Mutations in a minibinder against a clostridial molecular chaperone

A tryptophan sits in the helical binding site of this molecular chaperone from Clostridia, accompanied by a tyrosine, several small nonpolar residues and many charged ones, mostly acidic. A 67-residue minibinder lays two helices across this surface.

Target sequence: MDDYRQQQIDVLKEAVPYSEKLIGAIEKVSDELAGVPFPETHDAVNVIIEGLNWLFEVYNGTKDIIEAGAVDEAEANSGVKELSEAVKADDDVAVSKALVRLSTFVKQLHDAGSRLINE

Starting binder sequence: SERESPLEQAERRERAKRAFMRYERAVIESIEAIEARGAGEDGEEMLELLYELAEAFAPARKLFGLD

A model of the two together, with the target as the first chain:
Amino acid sequence: MDDYRQQQIDVLKEAVPYSEKLIGAIEKVSDELAGVPFPETHDAVNVIIEGLNWLFEVYNGTKDIIEAGAVDEAEANSGVKELSEAVKADDDVAVSKALVRLSTFVKQLHDAGSRLINE
Amino acid sequence: SERESPLEQAERRERAKRAFMRYERAVIESIEAIEARGAGEDGEEMLELLYELAEAFAPARKLFGLD
Repeated sequence: MDDYRQQQIDVLKEAVPYSEKLIGAIEKVSDELAGVPFPETHDAVNVIIEGLNWLFEVYNGTKDIIEAGAVDEAEANSGVKELSEAVKADDDVAVSKALVRLSTFVKQLHDAGSRLINE
Repeated sequence: SERESPLEQAERRERAKRAFMRYERAVIESIEAIEARGAGEDGEEMLELLYELAEAFAPARKLFGLD
């Protein structure tokens, strides 16, 4: 009946399984950055950043149907700032920490989206 | 109840579509770079991760009308 709400649900149905894969990617890449990264590690950081950007846009477009407070926006925004500063500093350990912090956003969106689509 | 206008709804969908396109490009470019360089053991593990991330491309492209 409400076409816009259904479009929002359809986007979440694609984003939720992707969120699981992105969390796994963040874990692998952050571990490598904290240890001995490879050239491929840094390629993957850019991929993760673009994946996070996509999920932020998904969240912004669906947050009116997600449970209020399910995503901690202030914490997510702080994580983005921390990541940006770490990347500018070319500090692999700082990038690792910022990515782990941002995985909280991905987990929150995943969980809130899962609850909605499984009602 | 009050909701976003149809124009605002379209703008949010367009932003999500553009962000997906940037993500798709980043994955493809990373795969191409690793393959061109010749993947070692660490590169093959990264390729598997990138292919797994790419599993979302076909359904997301259909959702956004990119196919």

All structures and outcomes here come from computational predictions of the interface, not from measurements. Each design is compared with its parent, the best design up to that point.

1. Binder Phe64, in helix 2, only grazes target Trp54. How does predicted affinity change with F64D? It falls, and the starting binder remains the parent. Asp64 finds no lasting partner, and binder Leu63 loses target Asp10. A carboxylate is probably a poor neighbor for an indole ring and the acidic residues nearby.

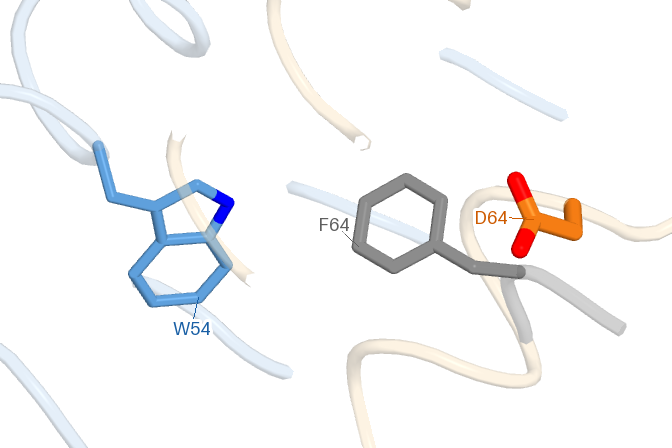
F64D beside target Trp54, with the old side chain in gray, the new one in orange and the target in blue. These views use one predicted model apiece and draw its polar contacts as dashes; a bond that most other predictions lack is treated as absent in the text.

2. Binder Leu63, in helix 2, rests against target Asp10, Val11 and Glu14. Does predicted binding survive L63I intact? Yes, and it improves, so this design becomes the parent. Ile63 keeps the same partners, while binder Arg13 and Ala16 now reach target Gln7 and Glu57, respectively. Branching closer to the backbone may let both helices settle more snugly.

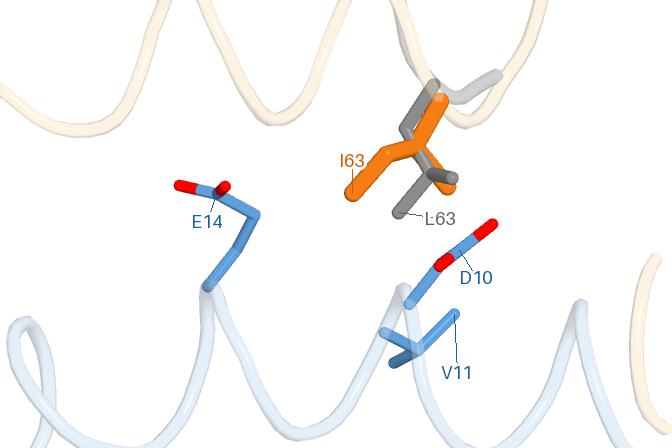
L63I with target Asp10, Val11 and Glu14.

3. Binder Glu55, in helix 2, forms a salt bridge with target Lys21. Is modelled binding worse or better with E55W? Much worse. Trp55 makes no consistent contact, and binder Ala60 parts from target Trp54. The mutation appears to trade a charge pair for a bulky ring with nowhere to sit.

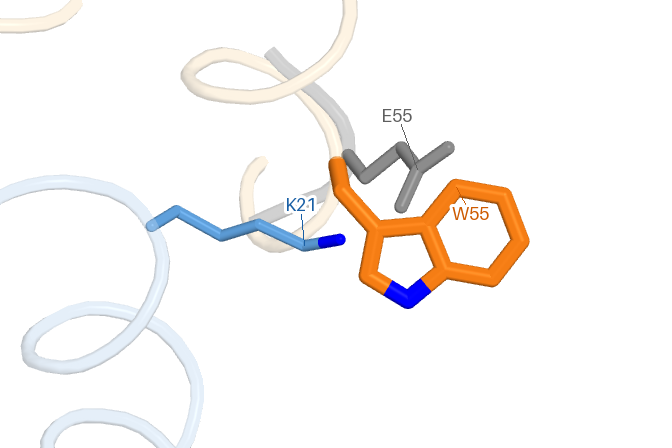
E55W with target Lys21.

4. Binder Asp42, in helix 2, lies against Phe38 in a target loop. Does D42M make the predicted binding any stronger? No, it weakens. Met42 touches the same ring and adds nothing new. Although methionine often suits an aromatic neighbor, the target glutamates nearby may prefer a polar residue here.

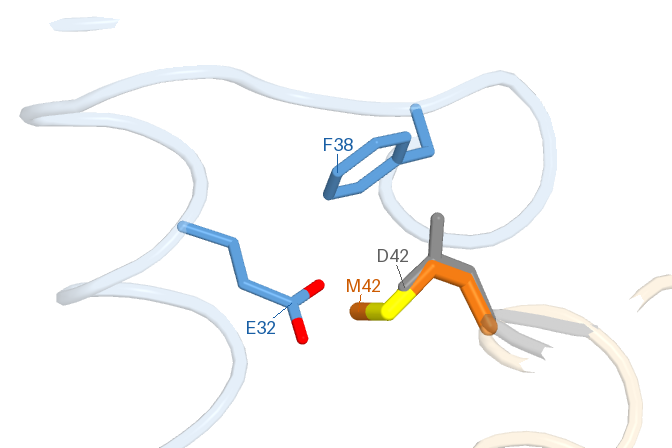
D42M with target Glu32 and Phe38.

5. Binder Pro59, in helix 2, touches target Glu14. What happens to predicted affinity with P59R? It falls sharply. Arg59 gains a salt bridge to that glutamate, but binder Val27, Leu53 and Ala60 lose their respective contacts with target Val47, Ala25 and Trp54. Proline may shape the helix in a way that supports packing elsewhere.

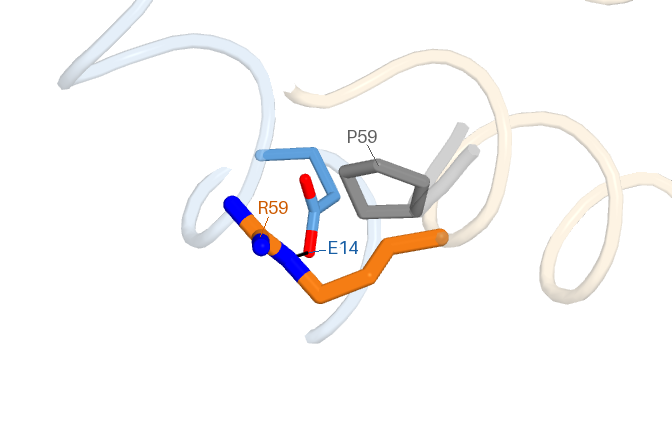
P59R with target Glu14.

6. Binder Arg22, in helix 1, lies along target Glu50 and pairs with its charge. Does computed binding come through R22Y intact? No, it weakens greatly. Tyr22 only brushes the glutamate. With no other contacts changing, the lost salt bridge and packing are the likely cause.

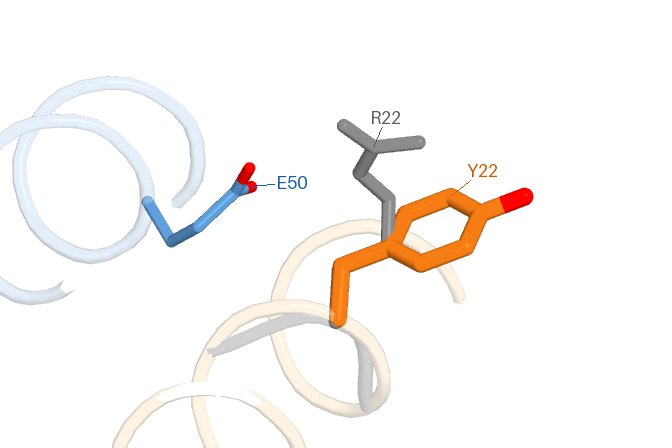
R22Y with target Glu50.

7. Binder Phe20, in helix 1, meets target Trp54, and binder Met46, in helix 2, meets target Glu40 and Ala44. Is predicted binding worse or better with F20W/M46Q? Far worse. Trp20 still meets the target tryptophan, but Gln46 loses the alanine. The backbone of binder Ala16 gains a hydrogen bond to target Trp54, while binder Arg3, Ala16 and Ala60 lose target Asp2, Glu57 and Trp54, respectively. The larger ring, the more polar amide or both could be responsible.

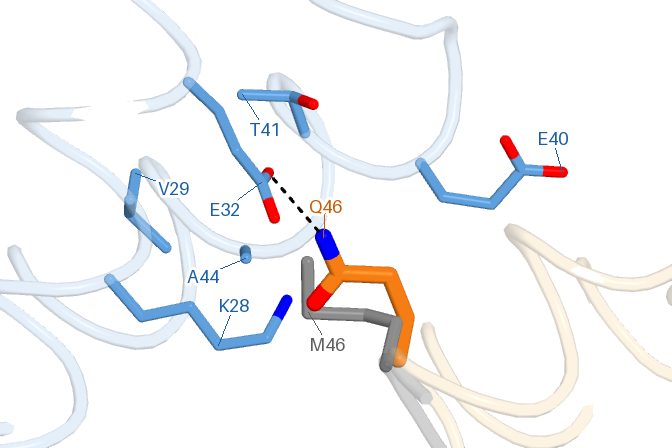
M46Q with nearby target residues, including Glu40, Thr41 and Ala44.

8. Binder Arg3, in the opening loop, forms a salt bridge with target Asp2. Binder Tyr23, in helix 1, hydrogen-bonds to target Tyr18 and fits against target Tyr18, Glu50 and Gly51. Does R3E/Y23F improve modelled binding? No, it drops steeply. Glu3 has no stable partner, and Phe23 loses the hydrogen bond but reaches target Trp54. Target Tyr18 bonds to the helix 2 backbone instead, and binder Val27, Glu52 and Leu53 lose contacts. Charge repulsion and altered packing may both contribute, but this design cannot separate them.

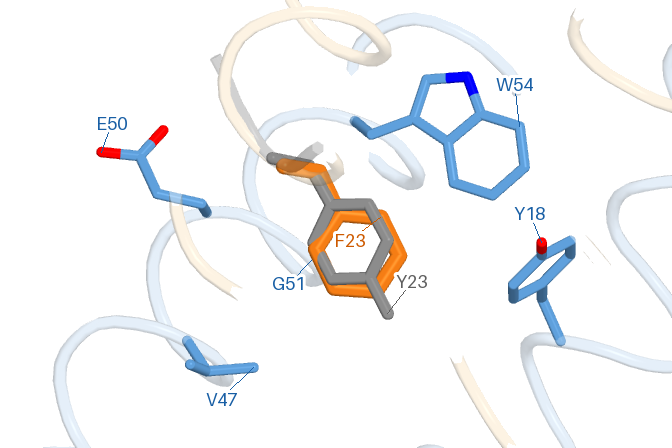
Y23F with target Tyr18, Val47, Glu50, Gly51 and Trp54.

9. Binder Arg12, in helix 1, lies over target Asn60 and Gly61, and binder Met46 over target Glu40 and Ala44. How does predicted affinity respond to R12E/M46L? It falls a long way. Glu12 hydrogen-bonds to target Tyr4 but leaves the asparagine, and Leu46 exchanges the alanine for target Lys28 and Thr41. Binder Arg37 also loses its salt bridge to target Glu40. Extra negative charge facing an acidic surface and a branched replacement for flexible methionine are both plausible costs.

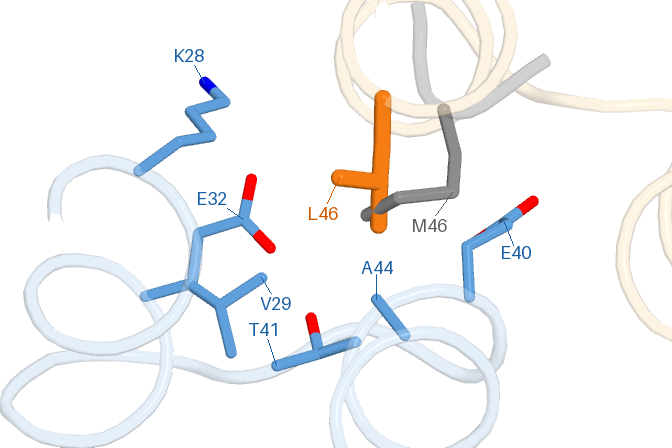
M46L with nearby target residues, including Lys28, Glu40, Thr41 and Ala44.

10. Binder Ala60, in helix 2, touches target Trp54. Does predicted binding survive A60M? Yes, about unchanged, so the parent keeps alanine. Met60 also reaches target Val11 and Glu14, but binder Ile63 loses that glutamate and binder Arg13 loses target Gln7. The longer side chain seems to redistribute packing without improving it.

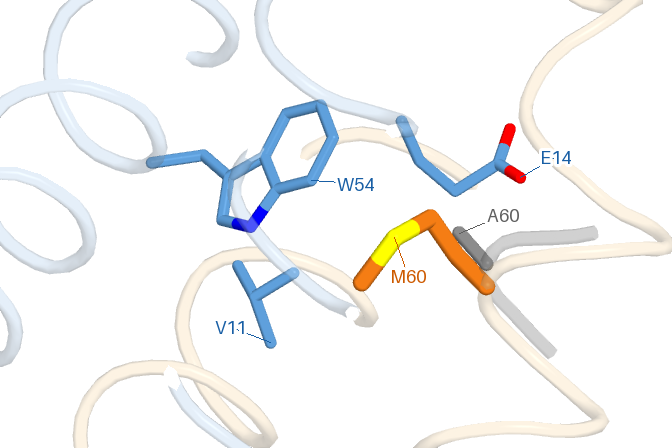
A60M with target Val11, Glu14 and Trp54.

11. Binder Pro59 sets its ring against target Glu14. Is computed binding worse or better with P59N? Worse. Asn59 keeps that contact, but binder Glu52 and Glu55 both let go of target Lys21. As with arginine, the losses lie elsewhere, which again suggests that proline matters through backbone shape.

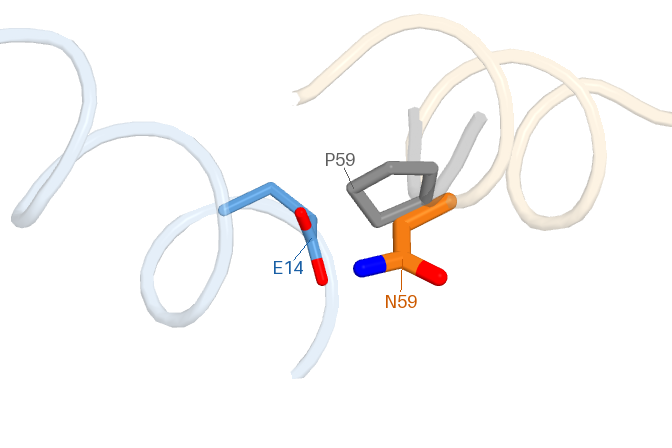
P59N with target Glu14.

12. Binder Ala16, in helix 1, sits against target Glu57. Does A16F give tighter predicted binding? No, it is much weaker. Phe16 adds target Val11, Val58 and Gly61, yet binder Arg12, Glu52 and Leu53 lose target Asn60, Lys21 and Ala25, respectively. The ring probably acts as a wedge where the two proteins approach closely.

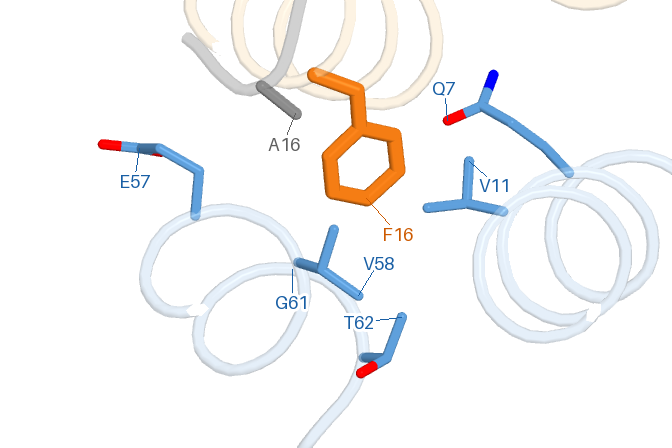
A16F with nearby target residues, including Val11, Glu57, Val58 and Gly61.

13. Binder Glu45, in helix 2, forms a salt bridge with target Lys28. What does E45K do to predicted affinity? It holds about steady, and the parent stays. Lys45 makes no persistent contact. The original bridge may be worth little, as is common for charge pairs exposed to water.

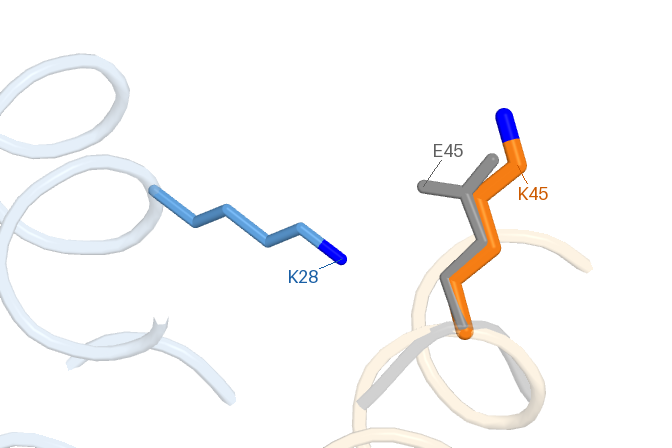
E45K with target Lys28.

14. Binder Tyr23 hydrogen-bonds to target Tyr18 and covers target Glu50 and Gly51. Does modelled binding stay intact with Y23F alone? No, it weakens. Phe23 again reaches target Trp54, while target Tyr18 bonds to the backbone of binder Leu53. Binder Val27, Glu52 and Leu53 lose target Val47, Lys21 and Ala25, respectively. Keeping the rigid ring without its hydroxyl seems to encourage a poorer fit. The steeper fall in design 8 suggests that R3E carries a cost of its own.

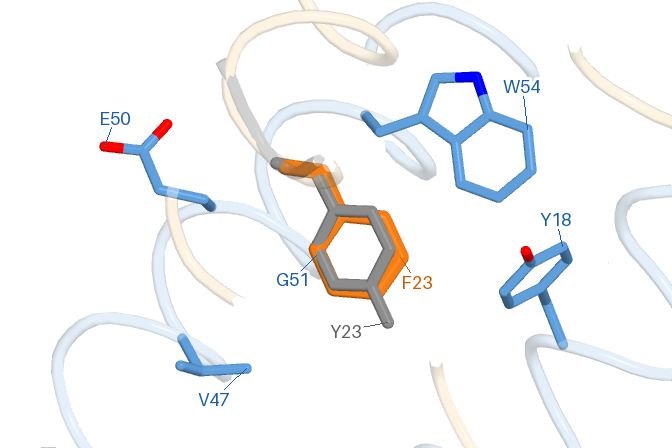
Y23F with target Tyr18, Val47, Glu50, Gly51 and Trp54.

15. Binder Ala19, in helix 1, nestles against target Trp54 and Glu57, and binder Leu50, in helix 2, against target Val47. Is predicted binding worse or better with A19L/L50H? Much worse. Leu19 keeps its partners, while His50 shifts to target Ala44, which binder Met46 loses. Other contacts rearrange, including a new salt bridge from binder Arg12 to target Glu57. Crowding by leucine or a polar histidine in a nonpolar patch could each explain the result.

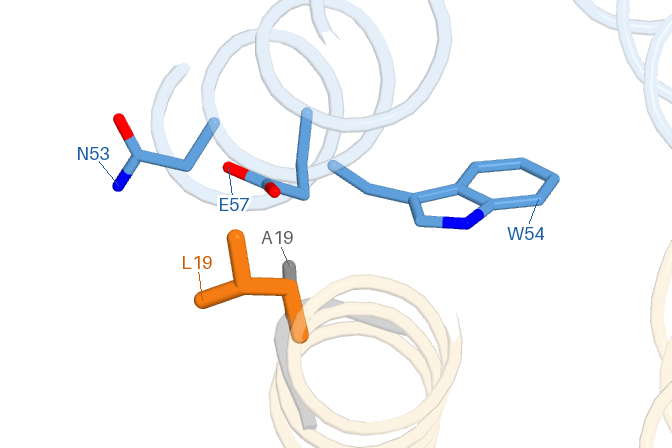
A19L with target Asn53, Trp54 and Glu57.

16. Binder Asp42 leans on target Phe38. Does D42H strengthen computed binding? Yes, it goes up, and the mutation joins L63I in the parent. His42 keeps the phenylalanine contact and hydrogen-bonds to target Glu32 and Glu40, although binder Arg37 loses its bridge to the latter. Histidine can donate hydrogen bonds to carboxylates, which likely explains its advantage over both aspartate and methionine.

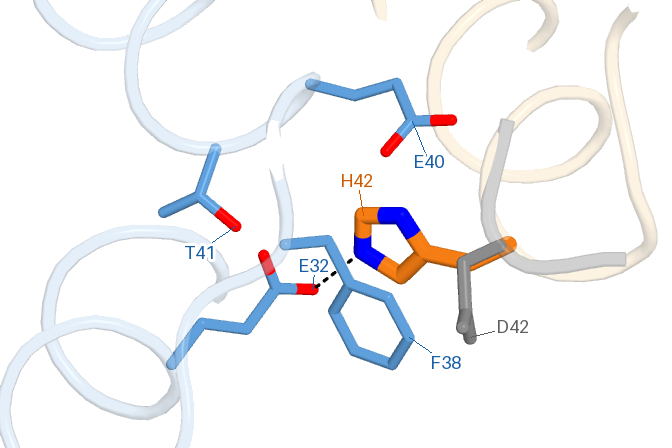
D42H with target Glu32, Phe38, Glu40 and Thr41.

17. Binder Glu4, in the opening loop, skims target Tyr4, and binder Ala56, in helix 2, touches target Tyr18 and Trp54. How does predicted affinity change with E4P/A56V? It rises, and both mutations pass into the parent. Pro4 settles against target Tyr4 and Asp64, and Val56 keeps both aromatic partners. Binder Arg12 hydrogen-bonds to the backbone of target Asn60, and binder Phe64 replaces binder Ala60 against target Trp54. A stiffer loop, fuller packing or both may account for the gain.

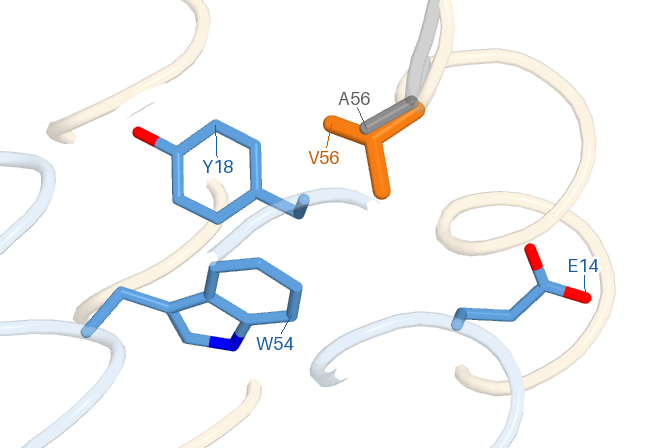
A56V with target Glu14, Tyr18 and Trp54.

18. In helix 1, binder Tyr23 engages target Tyr18, Glu50 and Gly51, and binder Val27 touches target Val47. Does predicted binding survive Y23M/V27A intact? Yes, at about the same level, so the parent stands. Met23 lacks the hydrogen bond but keeps the packing and adds target Trp54, while Ala27 still reaches the target valine. Flexible methionine may adapt where phenylalanine cannot, although V27A could also be compensating.

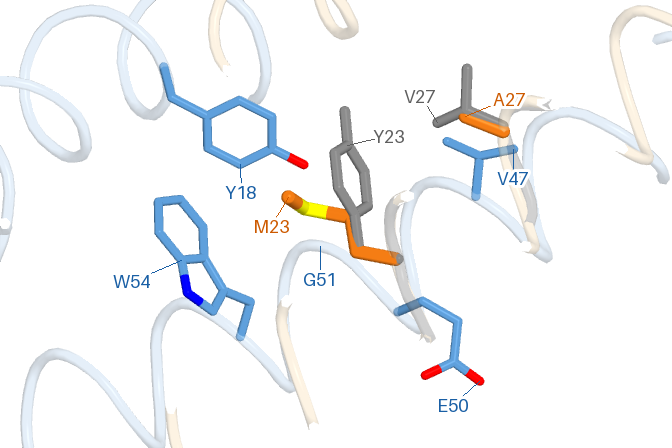
Y23M/V27A with target Tyr18, Val47, Glu50, Gly51 and Trp54.

19. Binder Glu45 still pairs with target Lys28. Is modelled binding worse or better with E45R? Neither; it is essentially unchanged, and the parent keeps glutamate. Like lysine, Arg45 finds no regular partner, which supports the view that this bridge adds little.

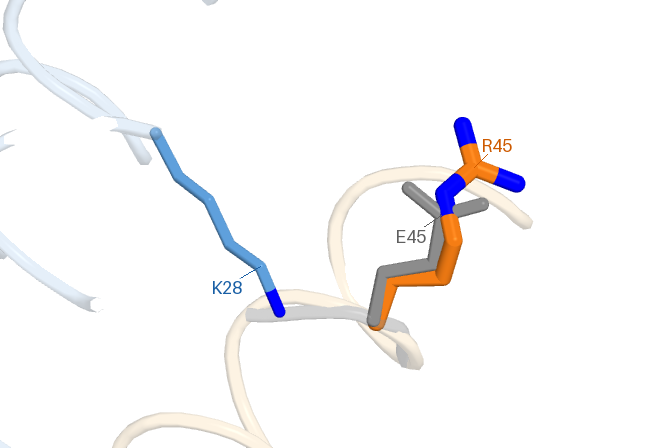
E45R with target Lys28.

The best overall is design 17, which carries E4P/D42H/A56V/L63I and is predicted to bind far better than the starting binder, with a confidently modelled interface.

Final binder sequence: SERPSPLEQAERRERAKRAFMRYERAVIESIEAIEARGAGEHGEEMLELLYELAEVFAPARKIFGLD

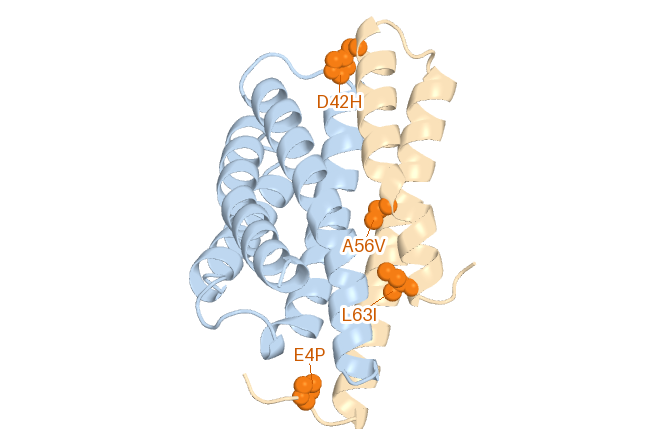
The final complex, with the target in pale blue, the binder in pale orange and the side chains of E4P/D42H/A56V/L63I as orange spheres.

The predictions favor a closely fitted, largely nonpolar core over target Tyr18, Val47 and Trp54. The binder supplies small residues at Ala16 and Ala19, rings at Phe20, Tyr23 and Phe64, and nonpolar chains at Met46, Leu50 and Val56. Several of these are varied only in pairs, so their separate roles remain uncertain, and Val56 shares its credit with Pro4. Binder position 23 prefers tyrosine to phenylalanine but accepts methionine alongside Ala27. Near target Glu14, the favored binder residues are Pro59 and Ile63.

Around that core, the predictions favor complementary polar groups: binder His42 for target Glu32 and Glu40, binder Arg22 for target Glu50, binder Glu55 for target Lys21, and probably binder Arg3 for target Asp2. Binder position 45 tolerates either charge, and position 60 takes methionine without benefit. The models disfavor a bulky ring at binder position 16, aromatic replacements for the charges at 22 and 55, methionine at 42, aspartate at 64, and giving up Pro59, even in return for a new salt bridge.